Shaping a helical minibinder against a Ureaplasma methyltransferase

A surface that mixes greasy and charged side chains poses a double problem: a binder has to cover the hydrocarbon without stranding polar groups away from water. This site on a putative tRNA/rRNA methyltransferase from Ureaplasma was such a surface, with phenylalanines and a leucine among lysines, glutamates and glutamines. All structures here were computed, and every verdict on binding came from assessing those models rather than from measurement.

Target sequence: MAKTVVLYARICPQESIHTKHLFQSFQKHTDFECVFIDASKPFDVAKEQEYILGFDNIILLFTMNWYNIPWSLSRYFAEVWRTFPFSLENKNVYKVVTTGSNKEHYSKTGEKATGWLPTEFLNNVNGMLKKLRANQKEEFFYHNCVEVNEQKLQAFSDQVITFFKDVK

Starting binder: GFLSFIEKLKGMNPKEKKANVDVYIDYFDTRLWRKLSDLKDKGKISEEEAEKIFLKISKEFEELMQEIKKKL

The predicted pose of the binder on its target:
């Protein structure tokens, strides 16, 4: 039976209503390990590497801030996943990502468009995952967290949870 | 799949239906670009071709989903 971990990262102390909701949904509706990445202190690299290598599936759950990953997640990657030898060969890595700005900013065309789809702002992460030989799996994006839309958040949460309950 | 999603929509009120359609369109777009990007990385299509195909199919899918929502 495949083992799954959800790694939750956010910029502290900033509250992330939507990403916290998703983290709680995983806790309530799955048997996955759910871990908040506390990057306020240096990581015990060997311990963290041993822990993460115990899983088959890794779900990166985070908010994009100003078109970047959280500094906490960046620190985790730089300290834990960059200290070699280390490999994610035969591991599946998924992303569940929230953004403050709406979808219009994450588009190829349009007055407000940056010219990049949401996944393209994560090309640096994808490059790292390729270096680590991870299997890059599905990504999920929730846009417009500056507004609370309970129906949309519930629909997205249901979509994500349903998808991961089918993952073996 | 898609057909089971459409069946699920039939049981929803208007607010739920709109929310689920919006979420599904975003999901479709993300997967579409991943597939096109994979083809581009393999040299099967150019970056320009991938973007052109993405924009066309993404627009058509959104229009389709809005029509289905209206009829359900």
């Amino acid at each position: 039976m495949a083992k799954t971990v959800v790694l939750y990262a956010r910029i502290c102390p900033q509250e992330s209503i939507h990403t916290k909701h998703l983290f709680q949904s995983f806790q309530k509706h799955t048997d996955f390990e759910c871990v908040f990445i506390d990057a306020s202190k240096p990581f015990d690299v060997a311990k963290e590497q041993e822990y993460i290598l115990g899983f088959d599936n890794i779900i990166l759950l985070f908010t994009m801030n100003w078109y970047n990953i959280p500094w906490s997640l960046s620190r985790y990657f730089a300290e834990v996943w960059r200290t070699f030898p280390f490999s994610l060969e035969n591991k599946n890595v998924y992303k569940v990502v929230t953004t403050g700005s709406n979808k219009e900013h994450y588009s190829k065309t349009g007055e407000k468009a940056t010219g990049w789809l949401p996944t393209e702002f994560l090309n640096n992460v994808n490059g790292m995952l390729k270096k680590l030989r991870a299997n890059q799996k599905e990504e999920f994006f929730y846009h417009n967290c500056v507004e609370v839309n309970e129906q949309k958040l519930q629909a997205f949460s249901d979509q994500v949870i349903t998808f991961f309950k089918d993952v073996k | 799949g898609f057909l089971s999603f459409i069946e699920k929509l039939k049981g929803m009120n208007p607010k739920e239906k709109k929310a689920n359609v919006d979420v599904y369109i975003d999901y479709f777009d993300t997967r579409l670009w991943r597939k096109l990007s994979d083809l581009k990385d393999k040299g099967k299509i150019s970056e320009e071709e991938a973007e052109k195909i993405f924009l066309k199919i993404s627009k058509e899918f959104e229009e389709l989903m809005q029509e289905i929502k209206k009829k359900l």

The binder had 72 residues, so every higher number below belongs to the target. Its second helix made most of the contacts: Val23 lay against the target's Ala155, Phe156 and Gln159, Tyr27 against Phe140, and Trp33 against Lys108, Leu117 and Glu120, while Asp26 and Asp29 paired with Lys103. Each mutant was built from and compared with the working design, the best so far, and only gains were carried forward.

V23F/I25Q/D26W was predicted to diminish binding severely. No reliable bound arrangement emerged, so the new contacts were unknown. Phenylalanine may have been too large for the niche of Val23, and tryptophan could not replace the salt bridge from Asp26 to the target's Lys103.

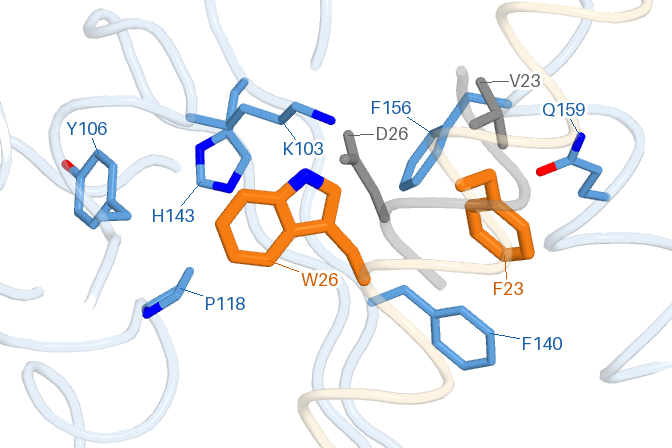
V23F and D26W near target Lys103, Phe156 and Gln159, with old side chains gray, new ones orange and target residues blue. Here and below, any dashes link polar atoms that lie close in one sampled model; only those that persist from model to model count as bonds in the text.

R34E/L55E left predicted binding about the same. Arg34 had formed a salt bridge with the target's Glu139, whereas Glu34 set like charges together, and Glu55 only grazed Lys108, where leucine had rested. New contacts from the binder's Arg31 to Glu138 and the Glu139 backbone may have compensated.

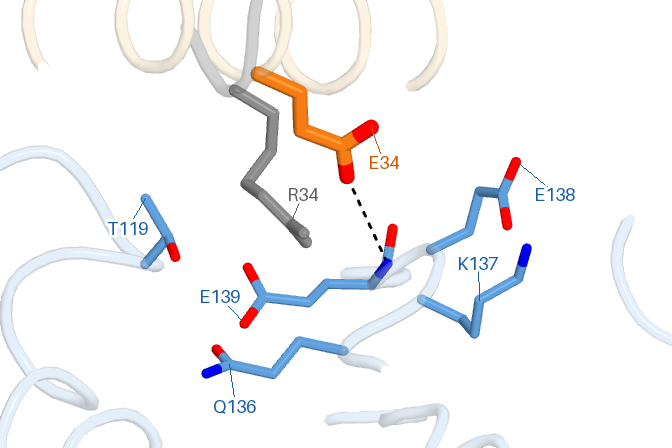
R34E beside target Gln136, Lys137 and Glu139.

E16Q/D22E/T30V brought a predicted gain and became the working design. Glu22, a carbon longer than aspartate, reached the target's Lys152 to form a salt bridge. Val30 kept threonine's contact with Phe141 but exchanged Glu139 for Thr119, to which Arg34 now hydrogen-bonded, and Gln16 brushed Gln151. The new charge pair and the greasier valine were both plausible contributors.

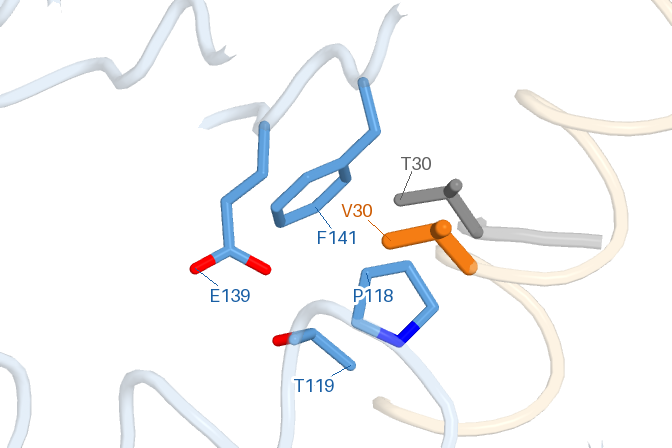
T30V among target Thr119, Glu139 and Phe141.

R34N/L39I/F54Y was expected to make little difference. Asn34 replaced arginine's bonds to the target's Thr119, Asn123 and Glu139 with a hydrogen bond to Glu139. Tyr54 stayed on Leu117 but left Lys108, and position 39 remained off the interface. A restored salt bridge between Glu51 and Lys108 perhaps offset the losses.

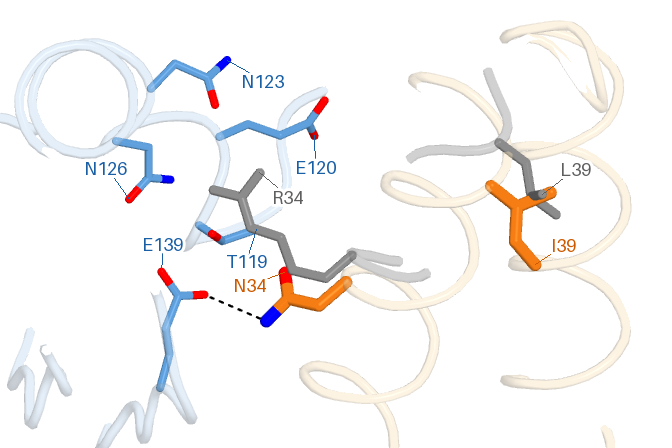
R34N and L39I, shown with target Thr119, Asn123 and Glu139.

R34N/I53L was expected to hurt. Asn34 made the same exchange as before, and neither residue at position 53 held the target. The contacts did not explain why this mutant fared worse than the previous one.

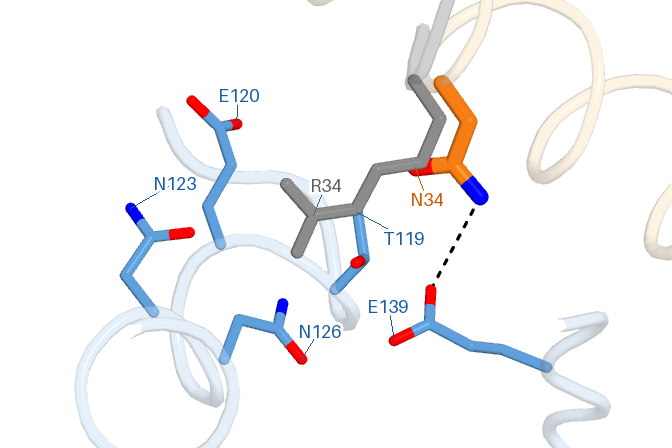
R34N near target Thr119, Asn123 and Glu139.

Q16L/W33F/E51A gave a predicted loss. Phe33 kept the target's Leu117 and met Thr119, but gave up tryptophan's reach to Lys108 and Glu120. Leu16 and Ala51 shed only faint contacts, so the smaller ring was a reasonable suspect, though it was not tested alone.

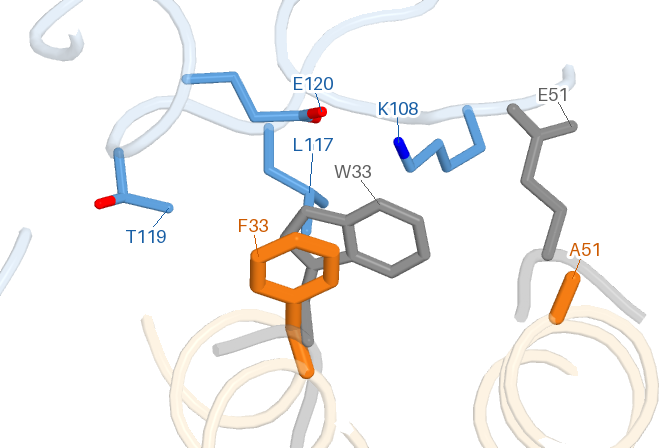
W33F and E51A with target Lys108, Leu117 and Glu120.

For Y24W/R31K/W33V, the predicted loss was large. Of the former partners of Trp33, valine retained only Leu117, and Arg34 lost its hydrogen bonds to the target's Thr119. Trp24 skimmed Gln159 as tyrosine had. Lys31 gained a salt bridge with Glu138, apparently too little to repay the lost coverage.

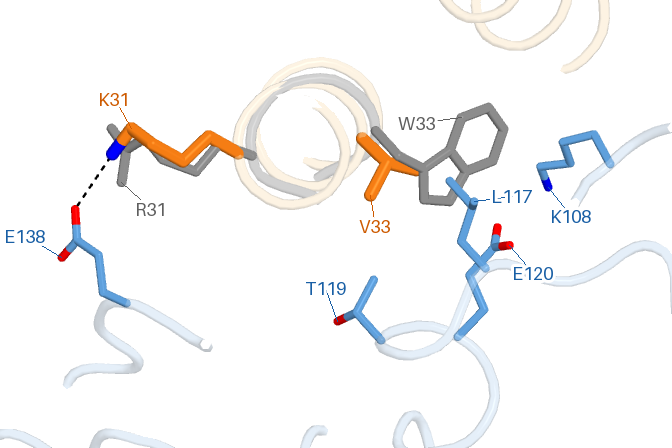
W33V and R31K with target Lys108, Leu117, Glu120 and Glu138.

F5H/L55E was predicted to diminish binding sharply. Glu55 loosened leucine's contact with the target's Thr109, and Arg34 lost bonds to Asn123 and the Thr119 backbone. Position 5 had no stable target contact either way. Since L55E had been tolerated in another combination, His5 may have unsettled the binder's own fold, although the contacts could not show this.

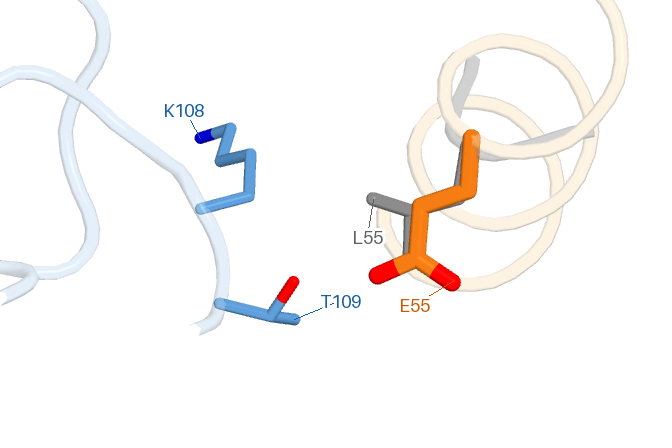
L55E beside target Lys108 and Thr109.

Y24D/Y27F/F54L was expected to hurt badly. Asp24 gained a hydrogen bond to the target's Gln159 and Phe27 added Phe156, but Leu54 lost Lys108, Asn20 left Ala155, and Arg34 lost its bonds to Thr119. The helix may have settled less favorably, a reminder that new contacts can come at a price elsewhere.

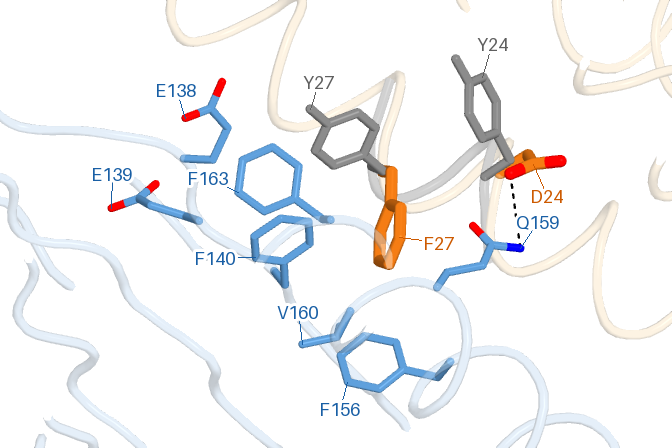
Y27F and Y24D near target Phe140, Phe156 and Gln159.

With Q16E/K17R/F54Y, predicted binding held steady. Tyr54 covered the target's Lys108 and Leu117 as phenylalanine had, position 16 still only brushed Gln151, and position 17 stayed clear. These conservative mutations left the interface largely intact.

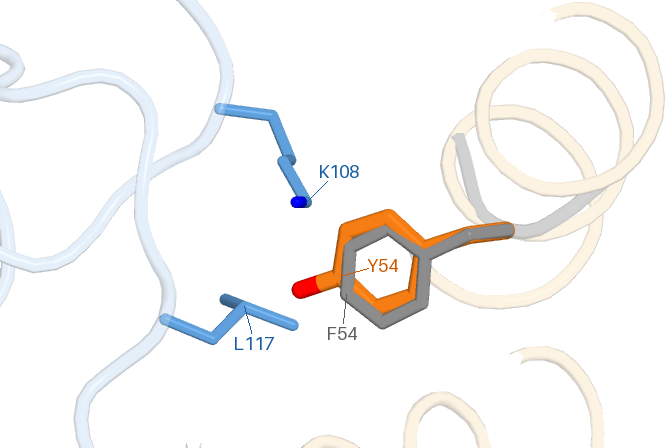
F54Y against target Lys108 and Leu117.

Y27I/R34N was predicted to boost binding, and both mutations entered the working design. Ile27 kept the target's Phe140 but released Gln159, which now hydrogen-bonded with the binder's Asn20 and lay against Tyr24. Asn34 gave up arginine's salt bridge but hydrogen-bonded to Thr119 and Glu139. Earlier mutants carrying R34N had brought no gain, suggesting that the smaller residue at 27 let its neighbors close around Gln159.

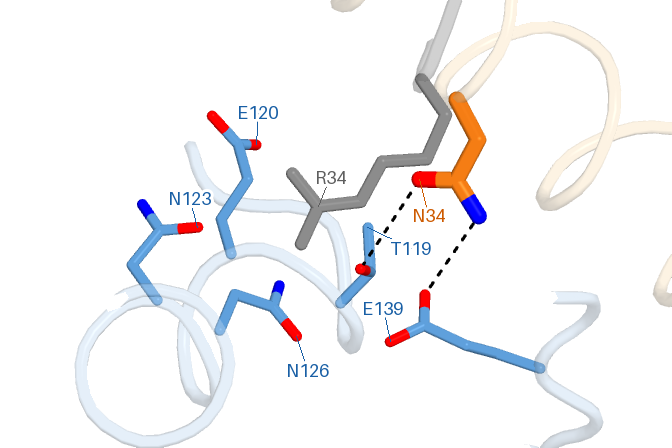
R34N with target Thr119, Asn123 and Glu139.

F5N/Y24H/I27K produced a large predicted loss. The complex could not be modelled with confidence. Tyr24 had rested on the target's Gln159 and Ile27 on Phe140, where a charged lysine was probably a poor substitute, though removing Phe5 could also have mattered.

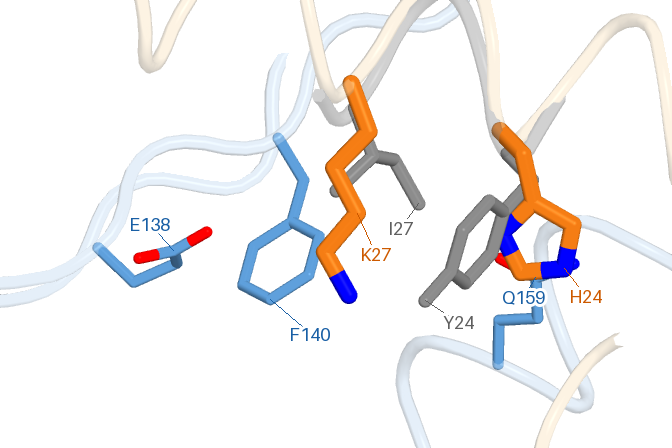
I27K and Y24H near target Phe140 and Gln159.

K15E/I27Y/V30T was predicted to diminish binding. Glu15 and Thr30 kept their predecessors' partners, but Tyr27 reclaimed the target's Gln159 while Asn20 and Tyr24 lost their hold on it. This reversal supported the idea that tyrosine at 27 competed with its neighbors.

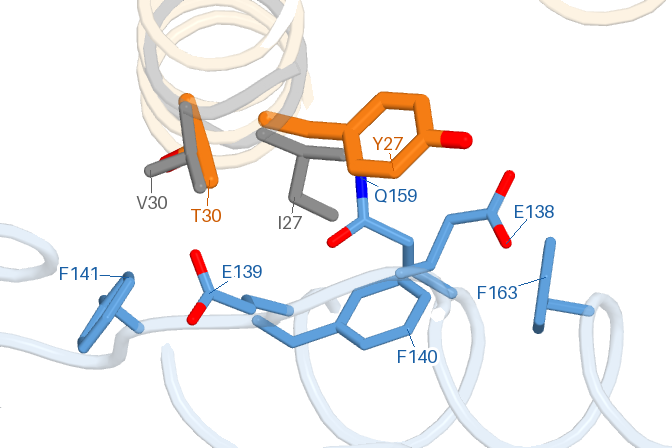
I27Y and V30T with target Glu139, Phe140, Phe141 and Gln159.

K15L/I27T/E51Q was expected to hurt greatly. Leu15 still met the target's Gln151 and Thr27 still met Phe140, but neutral Gln51 forfeited the salt bridge to Lys108, and Asn20 and Tyr24 loosened around Gln159. Small, polar threonine probably also made a poorer partner for an aromatic ring than isoleucine.

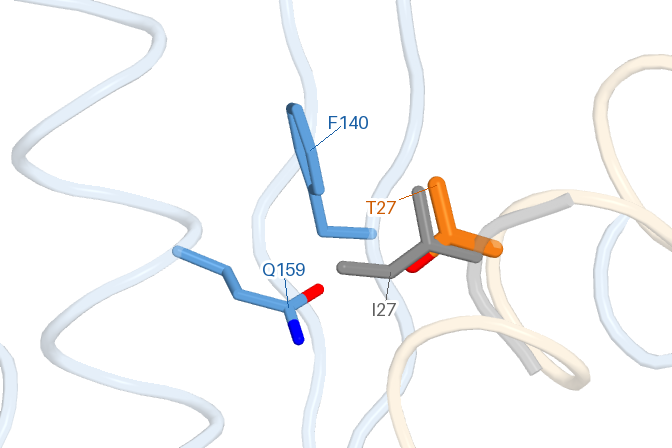
I27T beside target Phe140 and Gln159.

W33E/N34Y/D41Q led to a predicted loss. Glu33 held only Leu117 of tryptophan's partners, and likely suited a patch containing the target's Glu120 poorly. Tyr34 lay on Glu139 and bonded to the Gln136 backbone in place of asparagine's hydrogen bonds, while position 41 stayed out of contact.

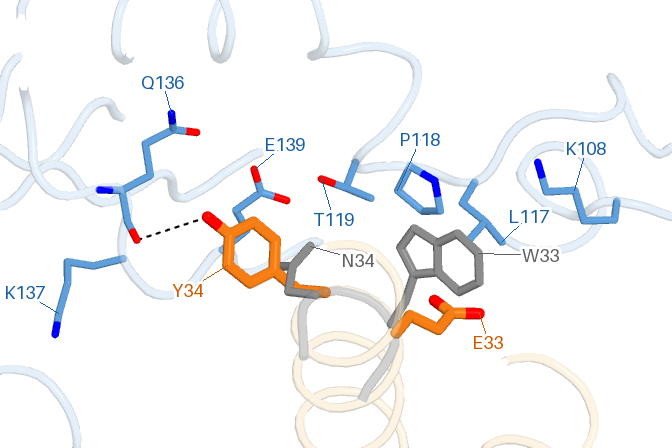
W33E and N34Y with target Lys108, Leu117, Gln136 and Glu139.

K18E/F54Y/L64K was expected to help, and it became the working design. Tyr54 lay against the target's Lys108 and Leu117, where phenylalanine in this background had reached only Leu117. Positions 18 and 64 had no lasting target contact before or after. F54Y had already appeared in neutral mutants, so the contacts explained this gain only in part.

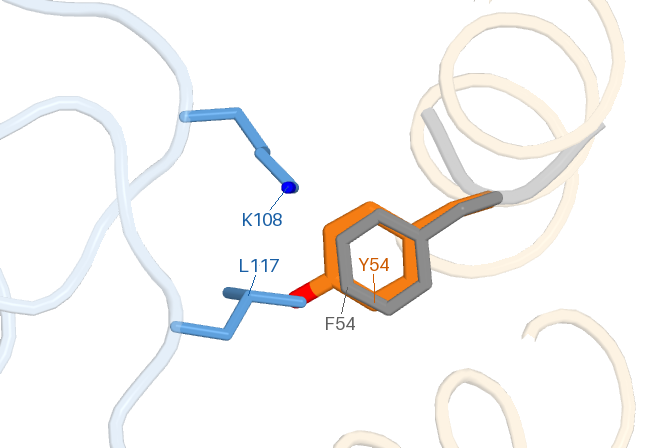
F54Y beside target Lys108 and Leu117.

F5L/D29I was predicted to diminish binding. Ile29 abandoned aspartate's salt bridge with the target's Lys103, and Asp26 no longer nestled against that lysine. Leu5 grazed Gln159 as phenylalanine had, leaving the lost charge pair as the most visible candidate cause.

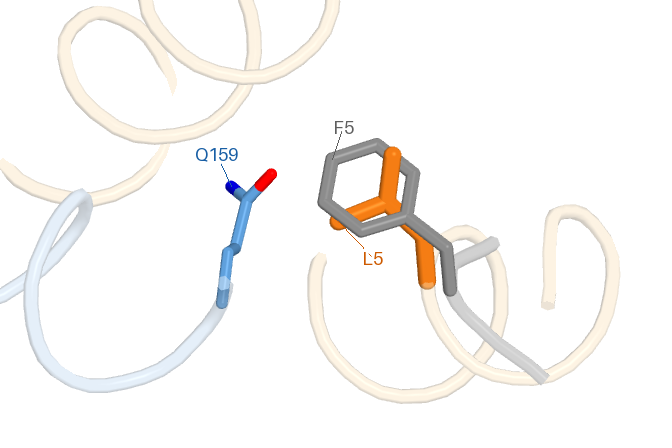
F5L near target Gln159.

Q16A/N20V/V23L came with a steep predicted loss. No dependable placement of the binder was found. Gln16 had been peripheral, but valine lacked the amide with which Asn20 bonded to the target's Gln159, and leucine may have overfilled the space at Ala155 and Phe156, as suspected earlier for phenylalanine.

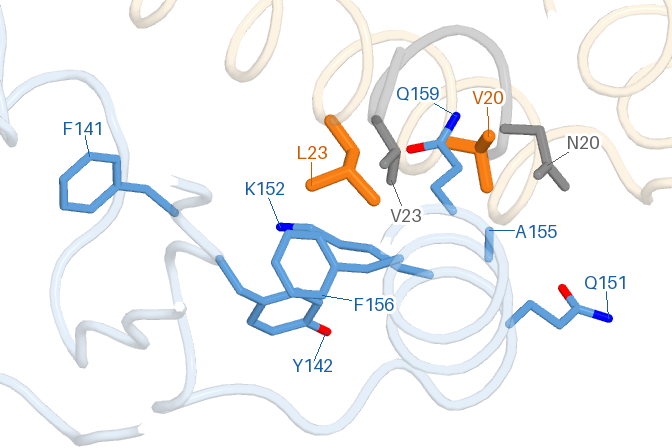
V23L and N20V near target Ala155, Phe156 and Gln159.

K8S/Y54G was expected neither to help nor to hurt. Ser8 dropped a faint contact with the target's Thr162, Gly54 lost both Lys108 and Leu117, and Asp29 parted from Lys103. A new salt bridge from the binder's Lys40 to Glu120 may have compensated, but the contacts did not readily explain such tolerance.

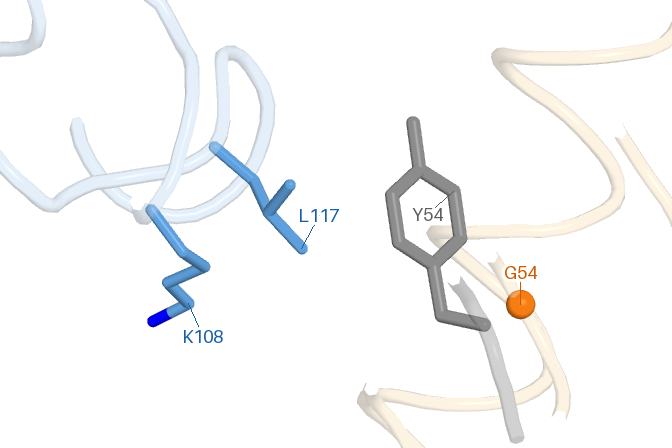
Y54G with target Lys108 and Leu117.

The best design overall carried E16Q/K18E/D22E/Y27I/T30V/R34N/F54Y/L64K. Its interface was modelled with confidence, and it was predicted to bind far better than the starting binder.

Final binder: GFLSFIEKLKGMNPKQKEANVEVYIDIFDVRLWNKLSDLKDKGKISEEEAEKIYLKISKEFEEKMQEIKKKL

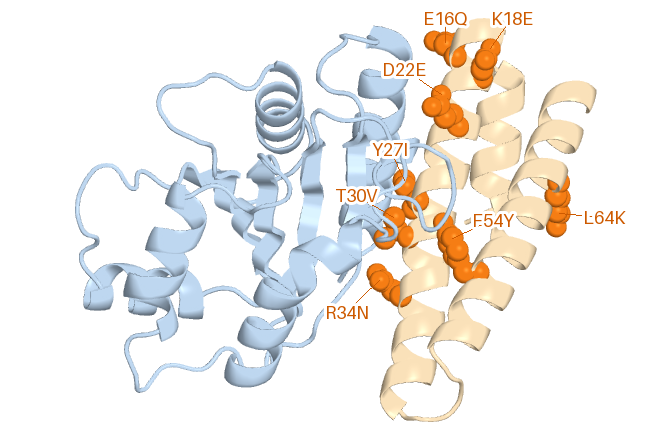
The final complex, with the target pale blue, the binder pale orange and side chains that differ from the start as orange spheres.

Because mutations always came in groups, the preferences of single positions remained inferences. The predictions favored compact hydrophobic residues along the binder's second helix: Val23 against the target's Ala155 and Phe156, Ile27 against Phe140 and Val30 against Phe141, followed by a broad Trp33 spanning Lys108, Leu117 and Glu120. Around this core they favored Asn20 and Tyr24 at the target's Gln159, and acids facing its lysines, with Glu22 at Lys152, Asp26 and Asp29 at Lys103, and Glu51 at Lys108. Binder positions 34 and 54 were more forgiving, with asparagine and tyrosine serving in the best design. The predictions argued against enlarging residue 23, putting lysine or threonine at 27 or returning it to tyrosine, shrinking Trp33, and removing the acids that faced target lysines. Every mutant that replaced the binder's Phe5 also showed a predicted loss, so even a residue that hardly met the target deserved caution.